Researcher: The target is 8-oxo-dGTP diphosphatase from Bacillota: MKKIKVVCGVLVQDEKVLIAQRATGDSIGKFEFPGGKVEIGESNEEALIREFKEELDIDLISVIFLEKSVDHQAGKEIELYCFLCFADQKPEKCIVHSQLVWTTPEHIYDYDFFESDRGLVQKLMEVWPCMKKPMKSKF

The starting minibinder is: MSELLKRLLSFVNILENSVKRVKAVKSKRTQAILEPHFKTASNLTFYYIEKVEDPKDAEYFKRRALKAQKEFLAVVEEKAKQ

Folding the sequences together gives this model.
Amino acid sequence: MKKIKVVCGVLVQDEKVLIAQRATGDSIGKFEFPGGKVEIGESNEEALIREFKEELDIDLISVIFLEKSVDHQAGKEIELYCFLCFADQKPEKCIVHSQLVWTTPEHIYDYDFFESDRGLVQKLMEVWPCMKKPMKSKF
Amino acid sequence: MSELLKRLLSFVNILENSVKRVKAVKSKRTQAILEPHFKTASNLTFYYIEKVEDPKDAEYFKRRALKAQKEFLAVVEEKAKQ
């Protein structure tokens, strides 16, 4: 069937991650990681950089692939590629979202977050403690 | 190539590229973001190495990751003296 590539980003700052509340559409009020569809001719990274600039007015400095999720809706296969994201800017205003919230991964579902993204959140929670460790200095 | 090994190859490429980036960057603001980015990528690399079944593959990725880590830390230390 038809495949749709979507990217999303987990912006990491000050030991927290950013989630954002949808302001329009059928899922108004749901929280998500910011992102959008990959356009023709874009890499996943290029799409993510563009979406973060458009939606949050931030220039991403670097990204790290976290996990891929595959979902099937209305005869379409949706491939969601999720990245850890790093920037020195903090989002200051809502451009396309009704709310921006900084939280920790274990508290994401304290908000009305998309259930279809539970696998990604579980992966984030799985690796979150390892991300905080000092770098391994000896083998 | 398995999905695990593809992921690890991607991670070690990130580490090696990050060494190049931190050598070249002049902005302390950018360097300050590259450090947690490198730390995260490095820690994820070793996390996934522990899942590798073939010890020769595990050693290959360990060797590349440790070399990149040593080089990255040396650059950061040198810049801190300036």

Where do they meet?

Modeller: Binder helix 2 lies across target strand residues I61, I64 and F86 and the target helix bearing V127 and C130. Binder helix 1 flanks the strands, while helix 3 meets the target's tail around M135 and F139. All structures and binding effects here are computed, not measured.

Researcher: Binder F11 touches target I64, H37 touches target S62, I64 and F86, and N43 hydrogen-bonds to the target's C130 and K133 backbone. Are F to M at position 11, H to Q at 37 and N to E at 43 tolerated together?

Modeller: No, predicted affinity falls sharply. Binder M11 disengages, Q37 keeps only target F86, and E43 loses both backbone bonds, probably because glutamate cannot donate them. Each substitution's share is unclear.

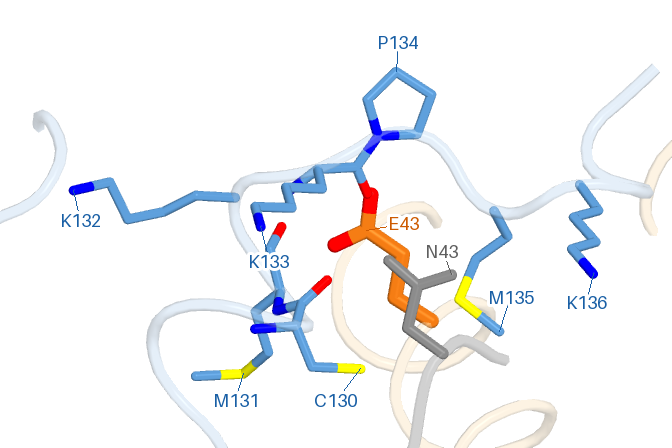
N to E at position 43 beside target C130 through K136, with the old side chain gray, the new orange and target residues blue. Dashes in these pictures mark polar contacts in a single prediction; the discussion ignores those that don't recur across predictions.

Researcher: Binder K39 rests against target K132 and M135. Could K to E at position 39 cost some grip?

Modeller: Yes, the modelled grip loosens. Glutamate touches target P134 and M135 and bonds to the latter's backbone, so the contacts leave the loss unexplained.

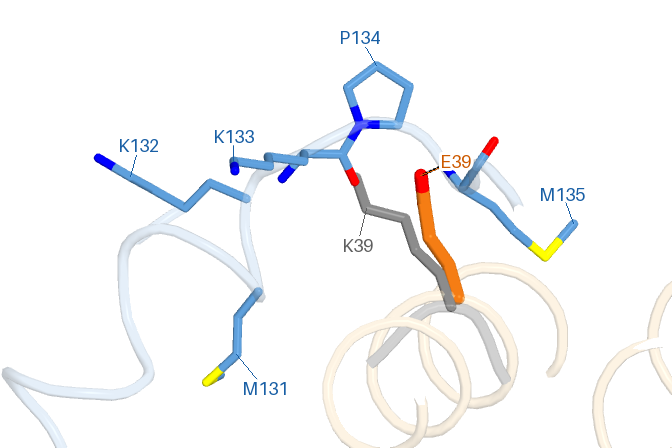
K to E at position 39, with target M131 through M135.

Researcher: Binder Y48, on helix 2, grazes target L66, K123 and V127. Weaker or stronger with Y to H at position 48?

Modeller: Neither, by prediction. Histidine hydrogen-bonds to target K123, perhaps just replacing what tyrosine offers. The start remains the baseline.

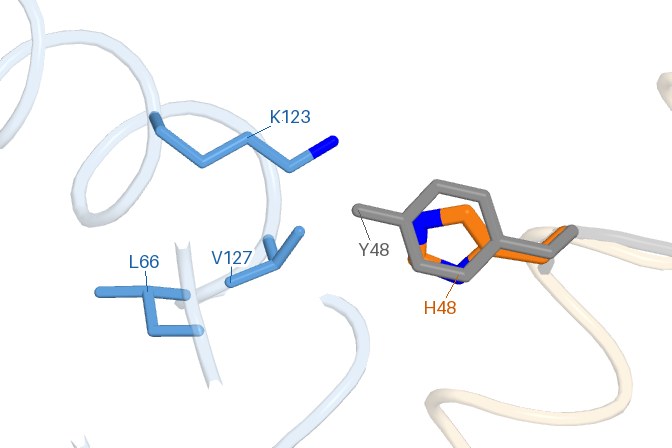
Y to H at position 48, with target L66, K123 and V127.

Researcher: Binder S42 touches target M135. Is S to F at position 42 likely to harm binding?

Modeller: No, it is predicted to help, and this design becomes the baseline. Phenylalanine plausibly covers the same greasy methionine better, although binder L73 loses contact with it.

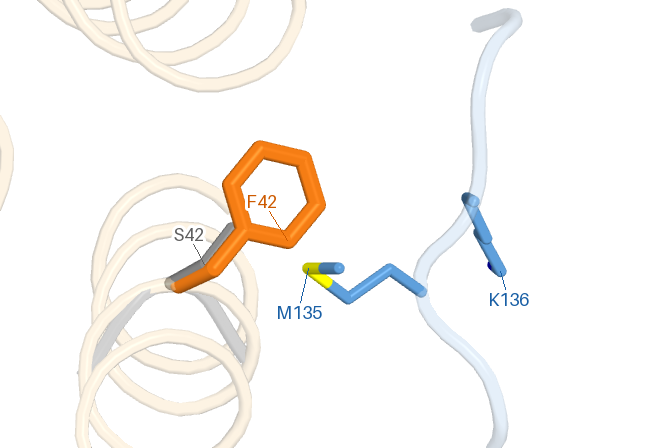
S to F at position 42, with target M135 and K136.

Researcher: Binder I33 sits against target I61, F86, A87 and D88. True or false: I to V at position 33 costs some binding.

Modeller: False; predicted binding improves, and valine joins the baseline. It keeps those contacts, while binder R29 gains a bond to target D88's backbone. The smaller hydrophobic group may fit more comfortably.

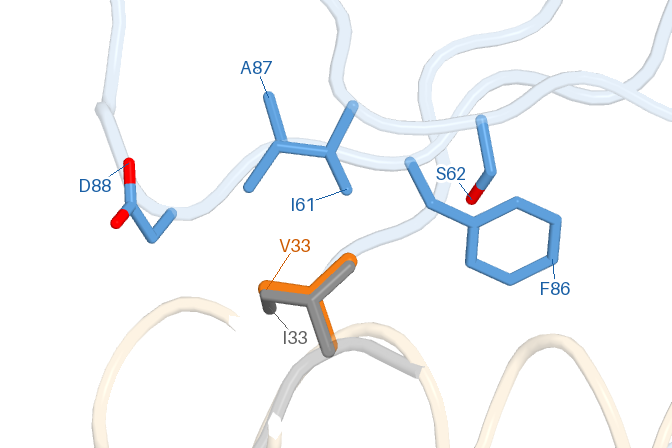
I to V at position 33, with target I61, F86, A87 and D88.

Researcher: Binder R7 bonds to target L66's backbone and pairs with target E67. Binder L44 touches target V127 and M131, and the binder's own L66 touches target F139. Does affinity survive R to Q at position 7, L to T at 44 and L to F at 66?

Modeller: No, the predicted loss is large. Binder Q7 only brushes target F65, T44 only brushes target C130, and F66 shifts to target K136 through K138. Losing both a salt bridge and hydrophobic packing may be responsible.

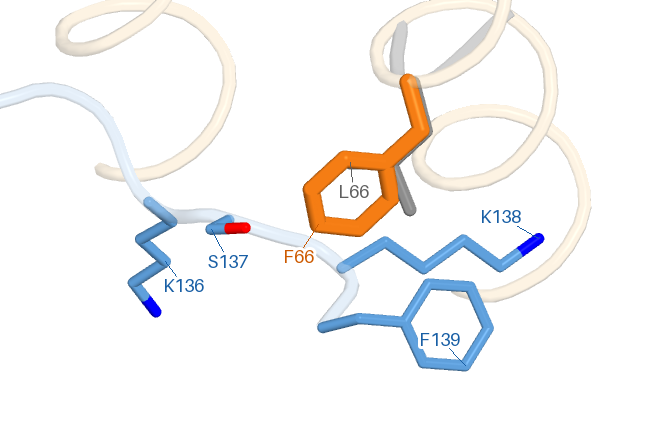
L to F at binder position 66, with target K136 through F139.

Researcher: Binder R29 forms a salt bridge and a backbone hydrogen bond with target D88. Could R to Y at position 29 loosen the grip?

Modeller: No, the computed grip holds. Tyrosine hardly reaches target D88, suggesting those bonds are dispensable. The baseline keeps arginine.

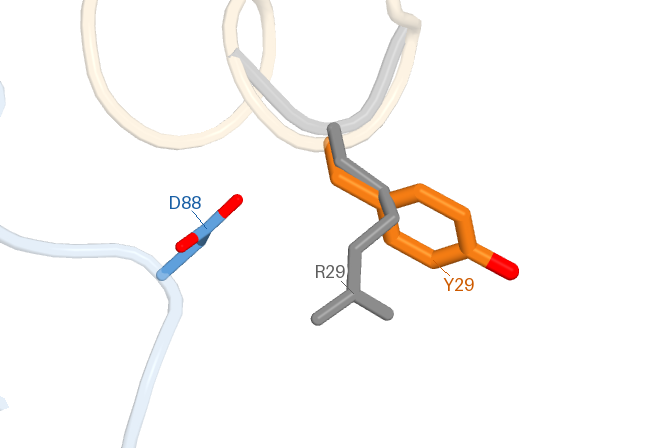
R to Y at position 29, with target D88.

Researcher: Along helix 2, R29 holds target D88, T30 touches target I61, and A41 grazes target I64. Weaker or stronger with R to K at position 29, T to M at 30 and A to V at 41?

Modeller: Neither, as modelled, so the baseline stands. Lysine keeps the backbone bond, methionine touches target I61 and D88, and valine meets target I64. Losses elsewhere, including binder R7's salt bridge, may offset the added packing.

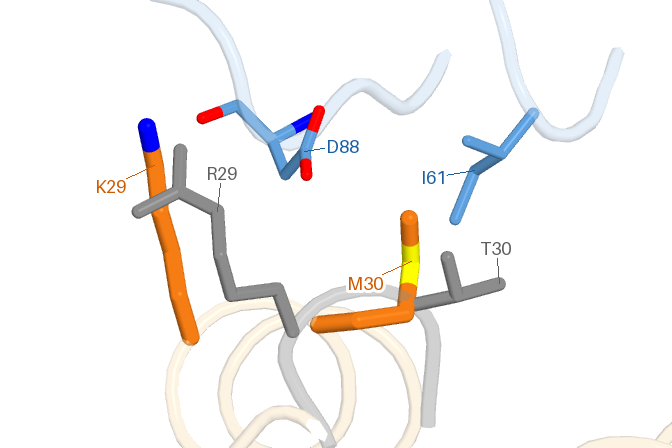
T to M at position 30 and R to K at 29, with target I61 and D88.

Researcher: Is R to N at position 29, again replacing target D88's partner, likely to be harmful?

Modeller: No, it is predicted to be neutral and is not kept. Asparagine simply rests against target D88, another sign that the charge pair adds little.

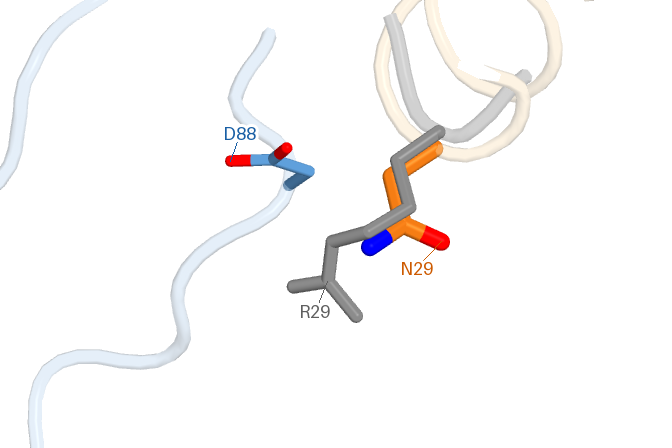
R to N at position 29, with target D88.

Researcher: Binder S10 has no lasting contact, F11 touches target I64, and T30 touches target I61. True or false: S to N at position 10, F to L at 11 and T to I at 30 cost binding.

Modeller: False; this design gains predicted binding and becomes the baseline. Asparagine skims target F65 and leucine skims target I64. Isoleucine may suit nonpolar target I61 better than threonine does, but no substitution can be credited alone.

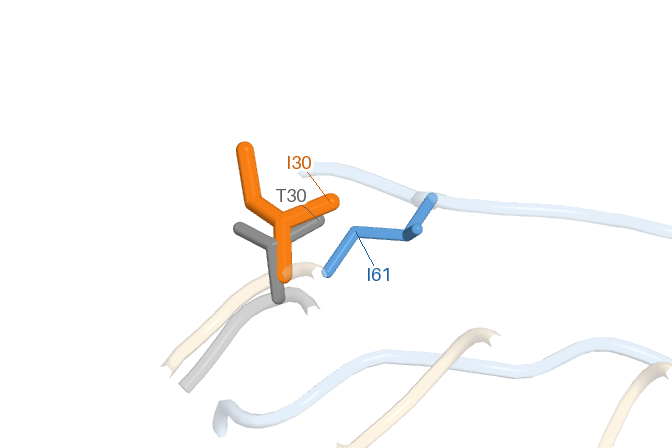
T to I at position 30, with target I61.

Researcher: Binder R7 bonds to target L66 and E67, V33 touches target I61 and F86 through D88, and A41 grazes target I64. Are R to K at position 7, V to S at 33 and A to F at 41 tolerated?

Modeller: No, expected affinity drops steeply. Lysine moves to target I64 and F65, serine bonds to target D88, and phenylalanine meets target S62, I64 and F86. Lost hydrophobic packing and added bulk may together displace the binder.

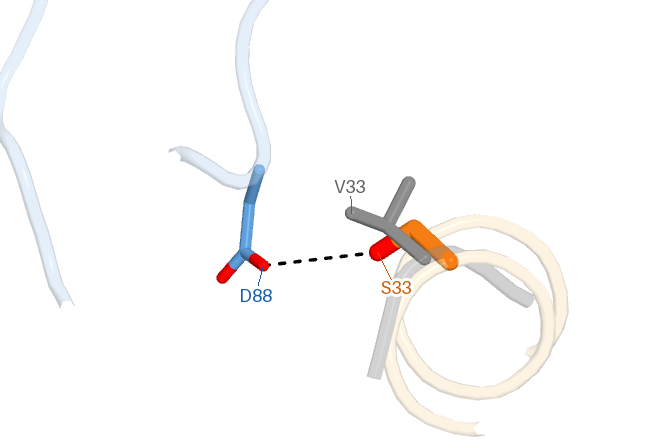
V to S at position 33 near target D88, with the old binder overlaid on the new pose.

Researcher: Binder Q69, on helix 3, bonds to target K136's backbone. Could Q to K at position 69 cost some grip?

Modeller: No, the predicted grip is much the same, so glutamine stays. Lysine adds contact with target M135 and preserves the bond, which probably makes it an equivalent.

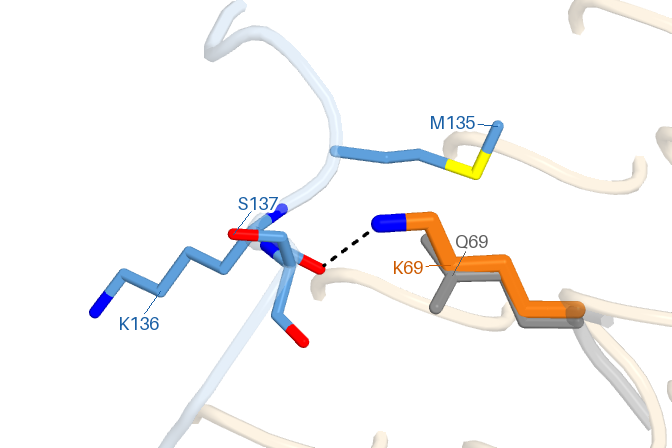
Q to K at position 69, with target M135 through S137.

Researcher: Binder H37 touches target S62, I64 and F86 and bonds to target V63's backbone. Binder F38 touches target M135, and Y48 grazes target K123 and V127. Weaker or stronger with H to M at position 37, F to I at 38 and Y to M at 48?

Modeller: Weaker, by prediction. Binder M37 keeps the packing without the bond, while I38 and M48 make no stable contact. Any of these losses could contribute.

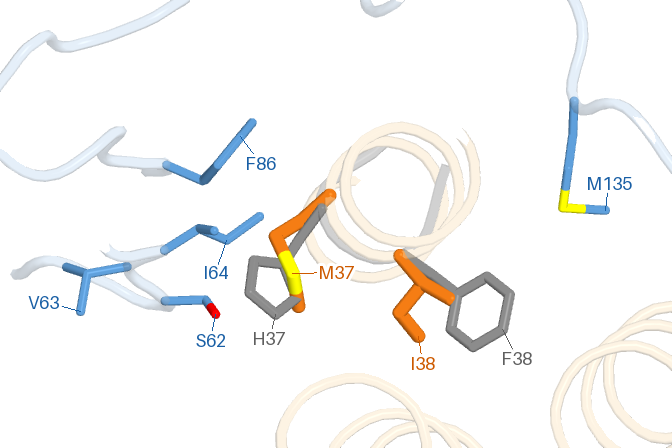
H to M at position 37 and F to I at 38, with target S62 through I64, F86 and M135.

Researcher: Given binder Y48's light contact with target K123 and V127, is Y to Q at position 48 likely to hurt?

Modeller: Yes, predicted binding suffers greatly. Glutamine disengages, binder H37 loses its backbone bond, and binder F38 leaves target M135. Since histidine is tolerated on an earlier baseline, a ring may help seat the helix, though such faint contacts hardly explain so large a loss.

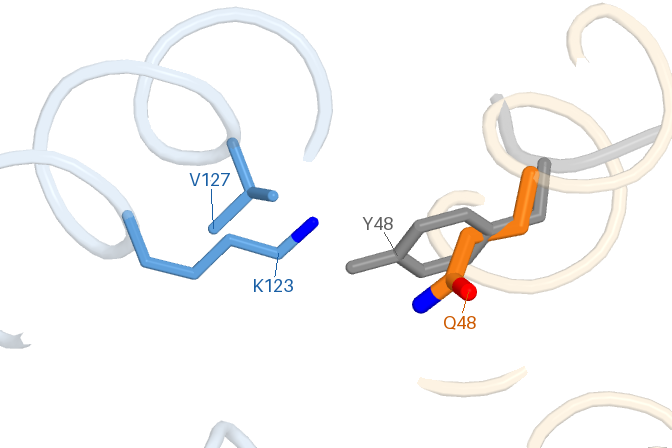
Y to Q at position 48, with target K123 and V127.

Researcher: Binder H37 engages target S62 through I64 and F86. True or false: H to Q at position 37 alone costs binding.

Modeller: False; modelled binding is retained, and the baseline stands. Glutamine touches target F86 and bonds to target S62, perhaps trading one hydrogen bond for another.

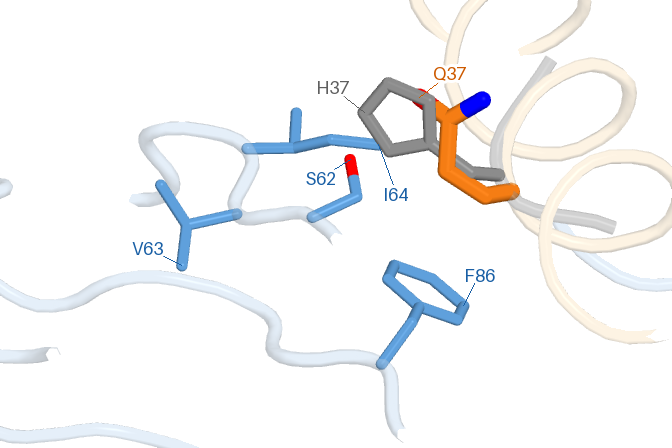
H to Q at position 37, with target S62 through I64 and F86.

Researcher: Binder T40 touches target I64, F86 and M131. Is T to Y at position 40 tolerated?

Modeller: Yes, with predicted affinity about unchanged. Tyrosine leaves target I64 but adds target V12, W128 and K132, suggesting room for bulk without reward. Threonine stays.

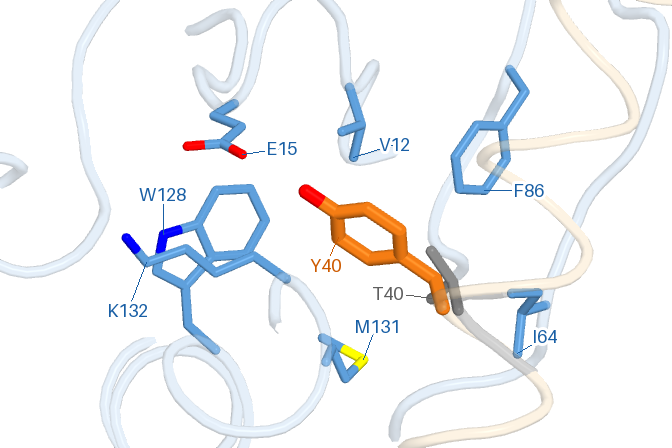
T to Y at position 40, with target V12, I64, F86, W128, M131 and K132.

Researcher: Binder V33, H37 and T40 share target F86 and also touch target D88, S62 and M131, respectively. Could V to T at position 33, H to Y at 37 and T to V at 40 loosen the grip?

Modeller: No, the computed grip stays level. Threonine loses target D88 and tyrosine lacks the bond to target V63, but most packing persists, which probably suffices. The baseline is unchanged.

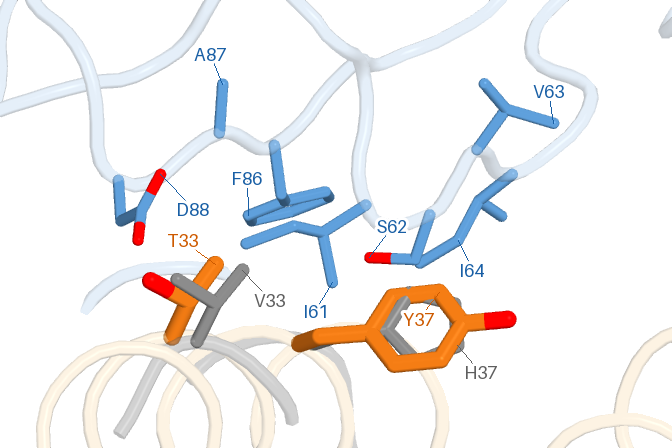
V to T at position 33 and H to Y at 37, with target I61 through I64 and F86 through D88.

Researcher: Which design is best overall?

Modeller: The one carrying binder N10, L11, I30, V33 and F42, predicted to bind far better than the start, with a confidently modelled interface: MSELLKRLLNLVNILENSVKRVKAVKSKRIQAVLEPHFKTAFNLTFYYIEKVEDPKDAEYFKRRALKAQKEFLAVVEEKAKQ

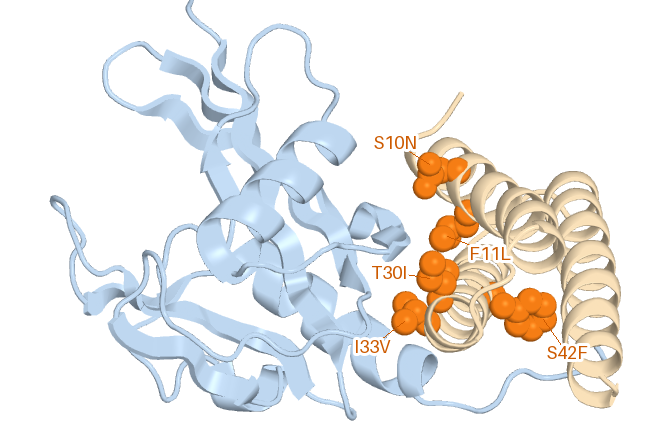
The final complex, with the target pale blue, the binder pale orange and side chains differing from the start as orange spheres.

Researcher: What does this target want from a binder?

Modeller: The predictions favor hydrophobic packing from helix 2: compact valine at 33 against target I61 and F86, phenylalanine at 42 over target M135 and F139, and possibly isoleucine at 30. They also favor a ring at 48. Combined substitutions suggest, less firmly, keeping binder R7 and N43 as donors to the target backbone, and binder F38 and L44 for packing.

Binder positions 29, 37, 40 and 69 accept alternatives. The predictions discourage glutamate at 39, glutamine at 48, and combinations that strip away backbone bonds and hydrophobic contacts together.